Side-chain swaps in a minibinder against a Bacillales GNAT family N-acetyltransferase

The starting design is a 69-residue minibinder of four helices, and it has no reliably modelled position on its target, a GNAT family N-acetyltransferase from Bacillales. All structures and changes in binding described here come from computation, and none is confirmed by measurement.

Target sequence: MDILYRIASTNDCSEIARLSGQLGYRVEKIQVVERLNKILNLKDNVVIVAEIEGKLIGWIHAHGRYLIESPPYIEIGGLIVDSTYREQKIGKNLVEKCEEWSRISGFKEIRVRTNETRLETLIFYKKIGFENTKSQKVFKKNLILE

Starting design: MTELEEIERLLEREEKGEGVSKEEIARIAEKVYEKKGYSKEILKHYLERFDKDRIKWILESLKEILEEN

Computed backbone of the complex, before any changes:
């Protein structure tokens, strides 16, 4: 099985939307196009896809974070693997490619935040070398008011 | 000259203000990536987009990659 790992392009929009739909996220193709176009033009961002015979079977998005109180780090913003390919180390390989990019970009640390109720995800990240360090509350305020 | 020695020479030039070209960065980065078996496509993507003020940072990162066991 020959899996290609490559940088995403805007031509990947339909397949990225399809993969996100497999996990119950309803994502319109036009929203993916708009978001991907912006992300692909941002510095300190990378989107890597896994492909077999022209079909996407996974993707990862990561971005740099610059903070006053800590050194900069890369954050994984999303990782999706096609459900029929999960036992083939595709998630691990996507993270490894992301790590390669992170190193040349000058970041010494990579982080991911995930829902603590997703035990399989916690086991996955621990298995590939991530350390569970803390939990955080996430607060939201809508800026588009009446 | 080893990749590590080349990186240290380029770092010295950058610290002296003598300048390091994007081509010099690309050549050493490609050698390091080849030696470590990393993806040249991912490297090329980054090298097409970096600012010149990142040259020292890039050289230090390549050194760390080479020193990884």
């Amino acid at each position: 099985m020959d899996i290609l790992y490559r940088i995403a392009s805007t031509n990947d929009c339909s397949e990225i939307a399809r993969l996100s739909g497999q996990l119950g996220y309803r994502v319109e193709k036009i929203q993916v196009v708009e978001r991907l176009n912006k992300i692909l033009n941002l510095k300190d961002n990378v989107v890597i896809v896994a492909e077999i015979e022209g079909k996407l079977i996974g993707w990862i998005h990561a971005h740099g974070r610059y903070l006053i109180e800590s050194p900069p780090y890369i954050e994984i913003g999303g990782l999706i693997v096609d459900s029929t390919y999960r036992e083939q180390k595709i998630g691990k390989n996507l993270v490894e490619k992301c790590e390669e990019w992170s190193r040349i970009s000058g970041f010494k640390e990579i982080r991911v935040r995930t829902n603590e109720t997703r035990l399989e995800t916690l086991i996955f990240y621990k298995k590939i070398g991530f350390e569970n360090t803390k939990s955080q509350k996430v607060f939201k305020k809508n800026l588009i008011l009446e | 000259m080893t990749e590590l020695e080349e990186i240290e020479r380029l770092l010295e030039r950058e610290e002296k203000g003598e300048g390091v070209s994007k081509e010099e960065i690309a050549r050493i980065a490609e050698k390091v990536y080849e030696k470590k078996g990393y993806s040249k496509e991912i490297l090329k993507h980054y090298l097409e987009r970096f600012d010149k003020d990142r040259i020292k940072w890039i050289l230090e990162s390549l050194k760390e990659i080479l020193e990884e066991n």

Each step alters the working design, meaning the best binder found up to that point, and is compared with it.

Step 1. The swaps p.His45Tyr/p.Tyr46Asp change neighbours in the binder's third helix, neither with an established contact. Modelling them suggests poorer binding to the target. The pose remains uncertain, so contacts cannot explain the result, and the starting design stays.

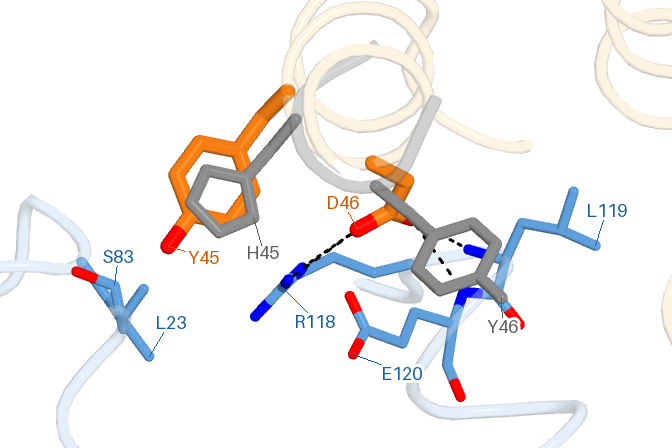
The swaps p.His45Tyr/p.Tyr46Asp near target Leu23, Ser83, Arg118, Leu119 and Glu120, with the old binder laid onto the new pose, old side chains gray, new ones orange and target residues blue. In every panel, a dashed line is a polar contact in that particular model; the description keeps to bonds found in a majority of the models.

Step 2. The swap p.Tyr38Lys replaces an aromatic residue with no known partner in the loop before the third helix. If it is introduced, the predicted verdict for binding is impairment. No dependable pose emerges to show why, and Tyr38 stays.

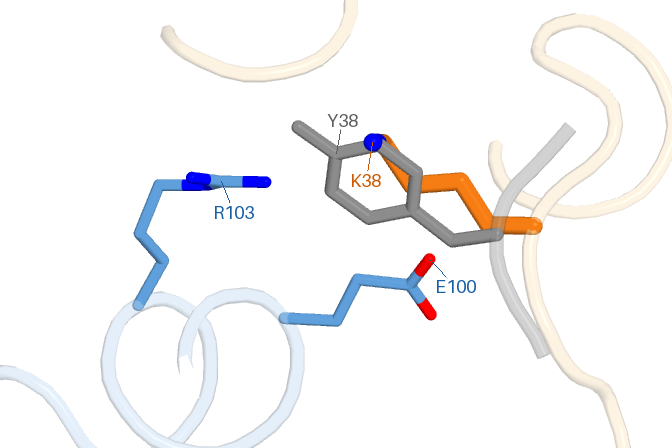
The swap p.Tyr38Lys with target Glu100 and Arg103.

Step 3. The pair p.Arg49Tyr/p.Asp51His removes two charges, from the third helix and the following loop, whose partners are likewise unknown. The modelled interaction loses strength against the working design. The binder still has no settled position, and both swaps are dropped.

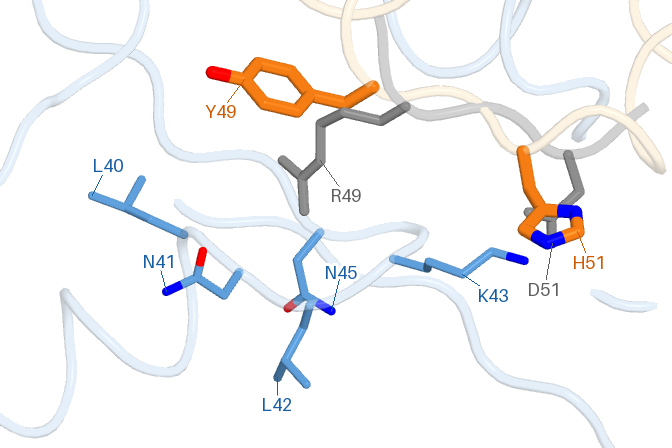
The swaps p.Arg49Tyr/p.Asp51His with target Leu40, Asn41, Leu42, Lys43 and Asn45.

Step 4. The swap p.Glu68Trp puts a large ring near the end of the fourth helix, where the glutamate has no assignable contact. In silico, affinity declines relative to the working design. The placement is again too doubtful to supply a reason, and Glu68 stays.

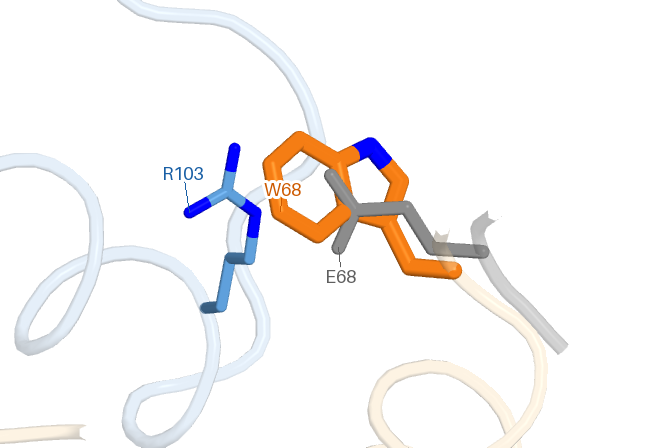
The swap p.Glu68Trp with target Arg103.

Step 5. The pair p.His45Tyr/p.Trp57Arg alters the third and fourth helices at residues without defined contacts. Modelling suggests better binding, and the variant becomes the working design. A credible pose appears, with Tyr45 against the target's Ile7 and Val46 and Arg57 against its Gly106. The tyrosine ring plausibly suits those nonpolar strand residues, but neither swap is tested alone, and Tyr45 brings no gain when paired with Asp46 in step 1.

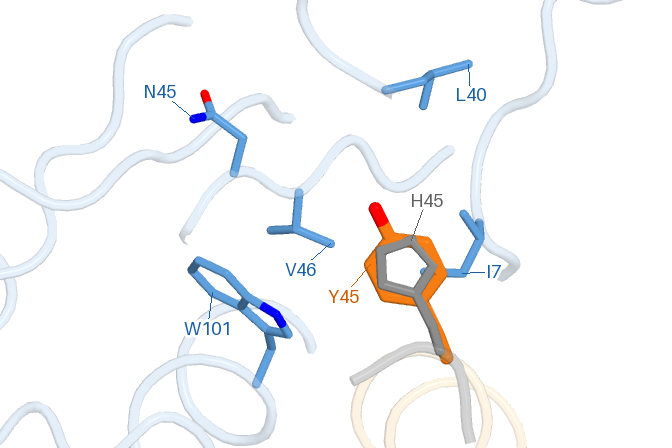
The swap p.His45Tyr with target Ile7, Leu40, Asn45, Val46 and Trp101.

Step 6. The swap p.Tyr33Trp enlarges a second-helix residue that hydrogen-bonds to the backbone of the target's Glu100 and rests on its Ile104. The predicted verdict is a large improvement, and the swap is kept. Trp33 gives up the hydrogen bond but lies against both residues, while binder Tyr46 gains contact with target Trp101. Covering this target helix with a broad indole ring is probably worth more than one polar bond.

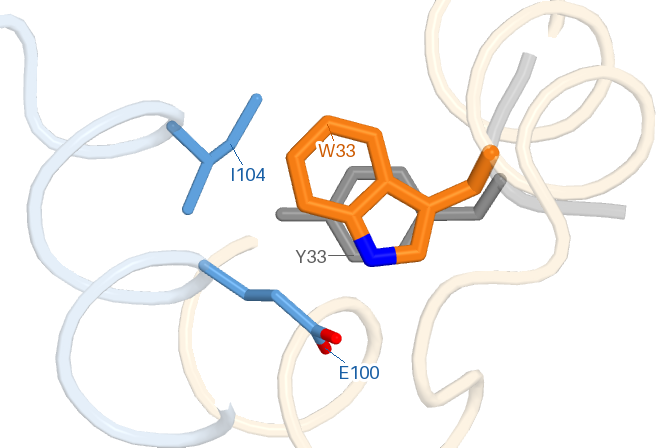
The swap p.Tyr33Trp with target Glu100 and Ile104.

Step 7. The pair p.Glu41Ser/p.Arg54Tyr changes two charged residues. Glu41, in the third helix, lies against target Arg6 and hydrogen-bonds to the Ile7 backbone; Arg54, in a loop, forms a salt bridge with target Asp44 and a hydrogen bond to Tyr66. The computed interaction loses strength, and the pair is discarded. Ser41 only grazes target Tyr5, and Tyr54 only grazes Lys43, although binder Arg57 makes contact with target Gly106. Losing either polar anchor could account for the decline.

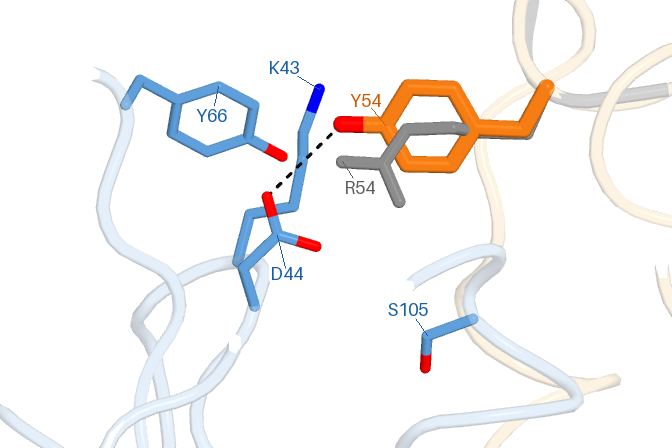
The swap p.Arg54Tyr with target Lys43, Asp44, Tyr66 and Ser105.

Step 8. The pair p.Trp33Tyr/p.Ser61Asn replaces the ring covering target Glu100 and Ile104, along with a fourth-helix serine bonded to the target's Arg103 backbone. In silico, affinity falls sharply, and neither swap is kept. Tyr33 recovers its earlier hydrogen bond, and Asn61 bonds to the target's Ile104 backbone. Binder Tyr38, Ile42 and Tyr45 gain contacts, but Leu43 and Tyr46 lose packing and Arg54 loses its salt bridge. Given step 6, removing the tryptophan is the likelier cause.

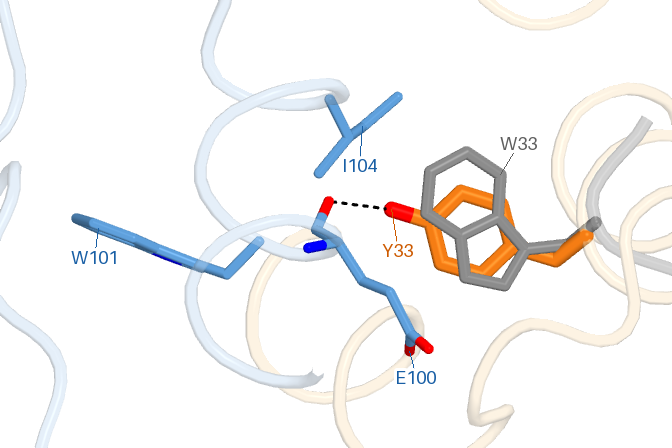
The swap p.Trp33Tyr with target Glu100, Trp101 and Ile104.

Step 9. The swap p.Tyr38Lys is made where the loop tyrosine now rests on target Glu100 and hydrogen-bonds to Arg103. Modelling suggests poorer binding, so Tyr38 remains. Lysine keeps the Glu100 contact but not the hydrogen bond, a likely cost, since one positive side chain is a poor partner for another.

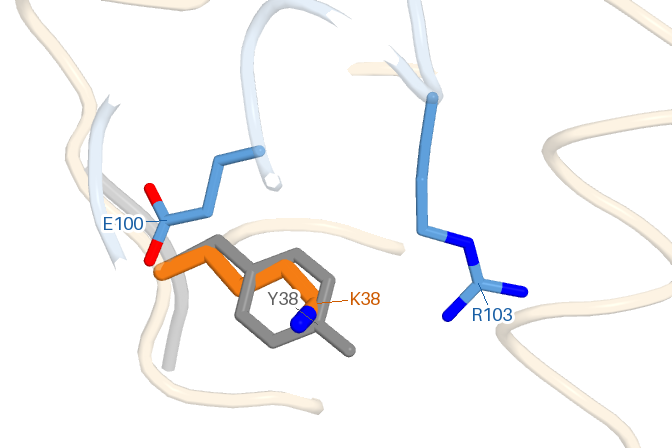
The swap p.Tyr38Lys with target Glu100 and Arg103.

Step 10. The swap p.Glu41Ala shortens the side chain that meets target Arg6 and the Ile7 backbone. The predicted verdict is severe impairment, and Glu41 is retained. Alanine makes no lasting contact. Together with the serine of step 7, this suggests that the position needs both reach and a hydrogen-bond acceptor to hold the target's strand.

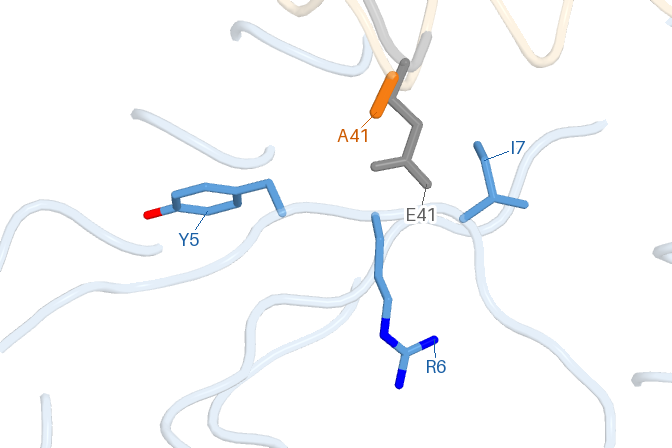
The swap p.Glu41Ala with target Tyr5, Arg6 and Ile7.

Step 11. The pair p.Arg57Asn/p.Ile58Ser alters the fourth helix, where Arg57 now bonds to the backbone of target Ser105 and Ile58 just brushes Ile104. The modelled interaction gains strength, and both swaps are carried forward. Asn57 sits against target Gly106, and Ser58 hydrogen-bonds to the Ile104 backbone. Binder Glu41, Ile42 and Tyr45 gain contacts, while Leu43 and Tyr46 each lose one. Smaller polar residues may fit better against the backbone exposed where the target helix ends, though their separate shares are unknown.

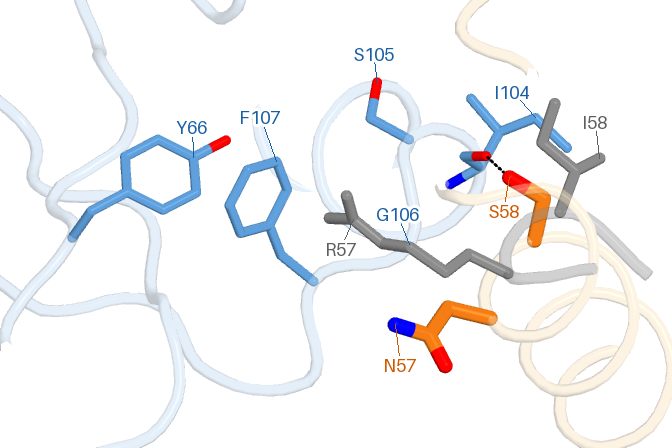
The swaps p.Arg57Asn/p.Ile58Ser with target Tyr66, Ile104, Ser105, Gly106 and Phe107.

Step 12. The pair p.Trp33Tyr/p.Ser58Ala changes the ring over target Glu100 and Ile104 and the hydroxyl bonded to the Ile104 backbone. In silico, affinity drops steeply, and the working design stands. Tyr33 bonds to target Glu100 as before, and Ala58 has no stable partner. Other binder residues gather around target Ile104, but Arg54 and Asn57 lose their packing on target Phe107 and Gly106, respectively. The smaller ring is again suspect, and the missing hydroxyl may add to the loss.

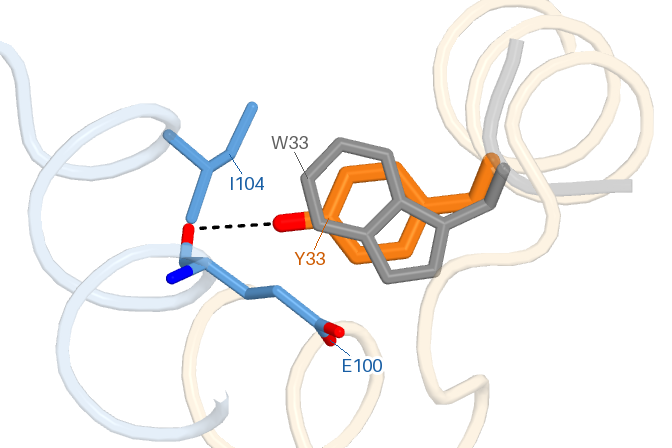
The swap p.Trp33Tyr with target Glu100 and Ile104.

Step 13. The pair p.Tyr46Phe/p.Glu68Arg removes the hydroxyl from a ring lying on target Ile104 and Ser105, and reverses a charge paired with target Arg103. Modelling suggests poorer binding, and both swaps are set aside. Phe46 preserves the ring's contacts, whereas Arg68 brings a positive charge close to the target's arginine. Repulsion in place of a salt bridge is the more plausible explanation.

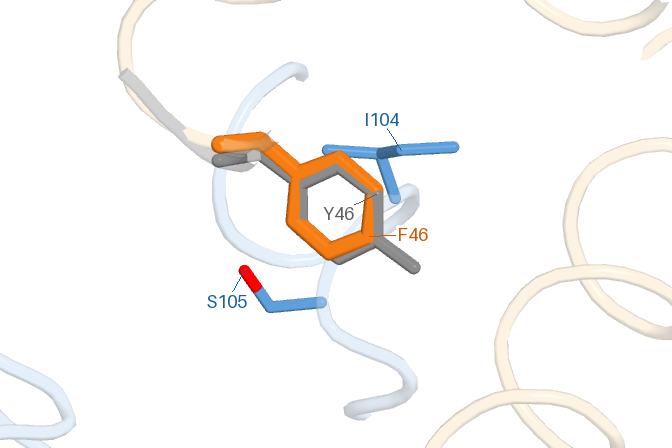
The swap p.Tyr46Phe with target Ile104 and Ser105.

Step 14. The swap p.Tyr38Lys returns in a design where the tyrosine touches only target Glu100. The predicted verdict is essentially no change, and Tyr38 stays. Lysine maintains that contact. Unlike in step 9, there is no hydrogen bond to target Arg103 to lose, which may explain why the same swap is now tolerated.

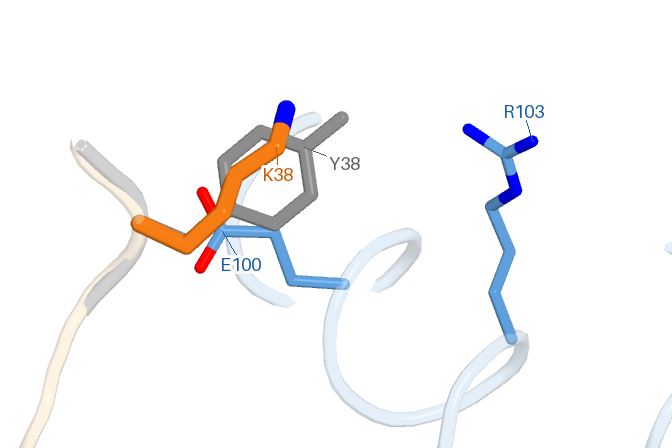
The swap p.Tyr38Lys with target Glu100 and Arg103.

Step 15. The swap p.Glu60Asp shortens a fourth-helix acid that forms a salt bridge with target Lys108. The computed interaction keeps about the strength of the working design, which is retained. Asp60 has no persistent contact, so this bridge appears to contribute little, as is common for charge pairs exposed to water.

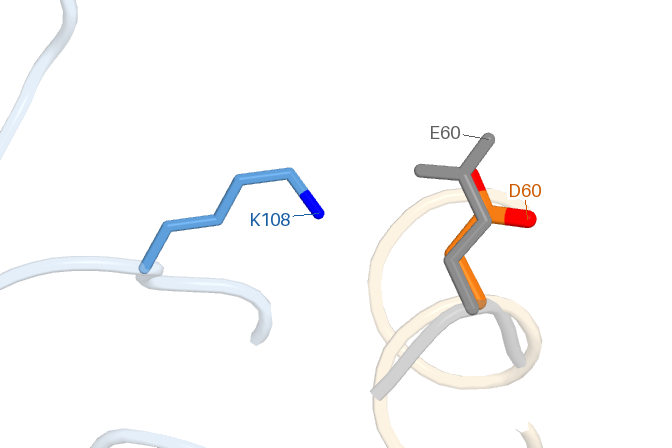
The swap p.Glu60Asp with target Lys108.

Step 16. The pair p.Arg49Leu/p.Glu68Gly replaces an arginine that lightly touches target Leu40 and the glutamate paired with target Arg103. In silico, affinity declines greatly, and the pair is rejected. Leu49 only skims target Asn45, Val46 and Trp101, and Gly68 holds no contact. The lost salt bridge echoes step 13, and glycine may also loosen the helix, but a cost at position 49 cannot be excluded.

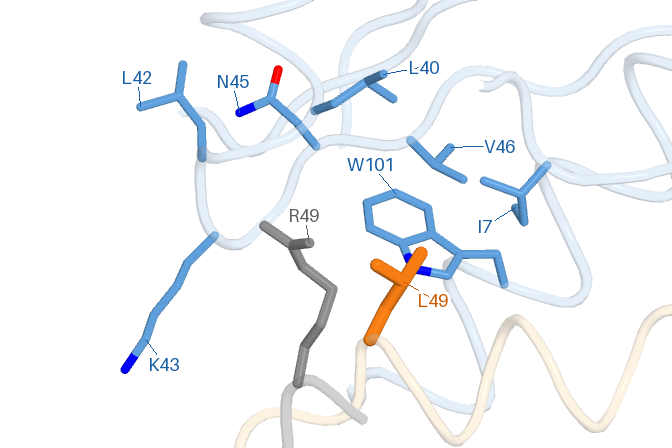
The swap p.Arg49Leu with target Ile7, Leu40, Leu42, Lys43, Asn45, Val46 and Trp101.

Step 17. The pair p.Ile25Phe/p.Ser61Asn changes a second-helix residue with no regular target contact and a serine that touches target Arg103 and bonds to its backbone. Modelling suggests better binding, and the variant becomes the working design. Phe25 reaches target Ile104, while Asn61 keeps the serine's contacts and adds hydrogen bonds to the target's Phe107 backbone and Lys108. Binder Leu43, Asn57 and Ser58 gain contacts, although Ile42 loses one and the salt bridges from Asp51 and Glu64 disappear. The larger ring and the amide, which both donates and accepts hydrogen bonds, may each help. Neither is isolated, and Asn61 does not rescue the variant of step 8.

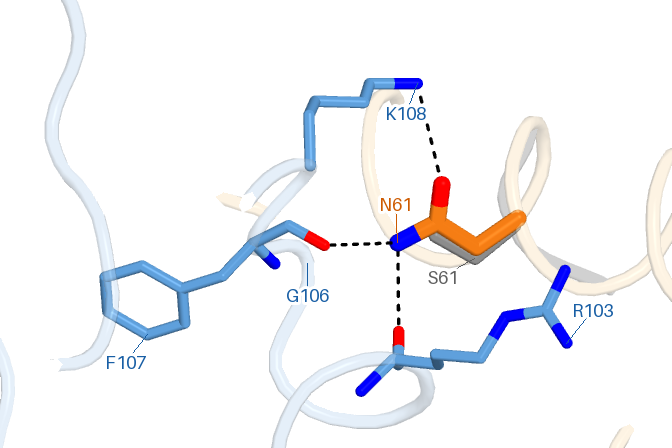
The swap p.Ser61Asn with target Arg103, Gly106, Phe107 and Lys108.

Step 18. The pair p.Tyr38Leu/p.Lys44Glu changes the loop residue on target Glu100 and a third-helix lysine without a stable partner. The predicted verdict is little or no change, and neither swap is adopted. Leu38 still meets target Glu100, and Glu44 remains unengaged. As in step 14, this packing seems not to require an aromatic ring.

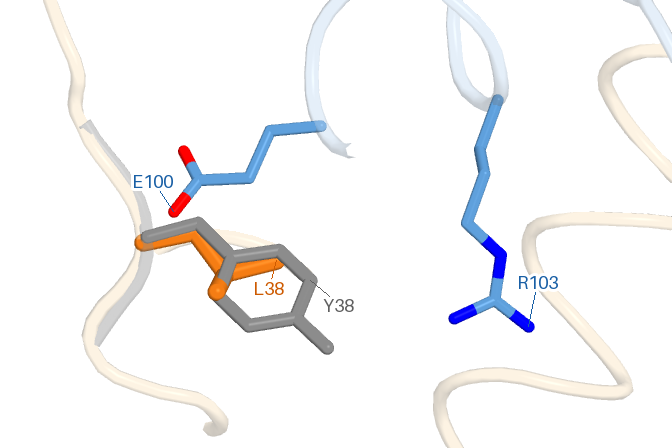
The swap p.Tyr38Leu with target Glu100 and Arg103.

Step 19. The pair p.Arg49Tyr/p.Glu64Pro replaces an arginine now bonded to the backbone of target Leu40 and a fourth-helix glutamate that grazes target Arg103. The modelled interaction loses a great deal of strength, and the working design stands. Tyr49 keeps the backbone bond, but Pro64 makes no contact and binder Leu62 leaves target Ile104. Proline probably distorts the helix, although the tyrosine cannot be cleared, as it also features in the decline of step 3.

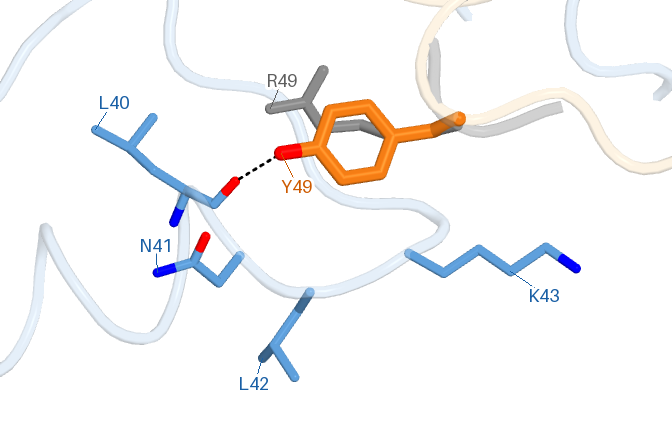
The swap p.Arg49Tyr with target Leu40, Asn41, Leu42 and Lys43.

The best design overall is that of step 17, carrying p.Ile25Phe/p.Tyr33Trp/p.His45Tyr/p.Trp57Asn/p.Ile58Ser/p.Ser61Asn. It has a confidently modelled interface and is predicted to bind far better than the starting design.

Final design: MTELEEIERLLEREEKGEGVSKEEFARIAEKVWEKKGYSKEILKYYLERFDKDRIKNSLENLKEILEEN

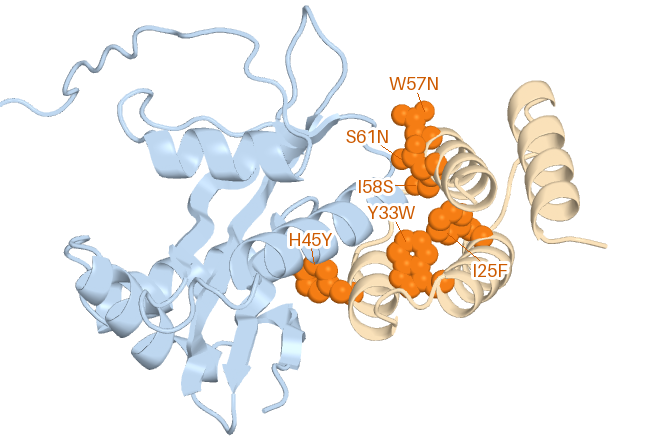
The whole final complex, with the target pale blue, the binder pale orange and the side chains that differ from the start as orange spheres.

The predictions favor a binder that surrounds the target's Ile104 with nonpolar side chains, here Phe25, Trp33, Leu43, Tyr46 and Leu62. Tryptophan at position 33 has the clearest individual support. Beside this patch, binder Ile42 and Tyr45 cover target Trp101, and the tyrosine extends to Ile7 and Val46.

Around that core, the models favor well-placed polar groups. A glutamate at binder position 41 holds the target strand at Arg6 and Ile7, and is also supported by a single swap. Evidence from paired swaps points to small hydrogen-bonding residues at 57, 58 and 61 for the target backbone from Arg103 to Phe107, an arginine at 54 for target Asp44, and an acid at 68 for target Arg103. Binder positions 44 and 60 appear tolerant, as does 38 when it has no hydrogen bond to lose.

The predictions argue against a smaller ring at 33, a short side chain at 41, a positive charge facing target Arg103, and proline or glycine in the binder's fourth helix.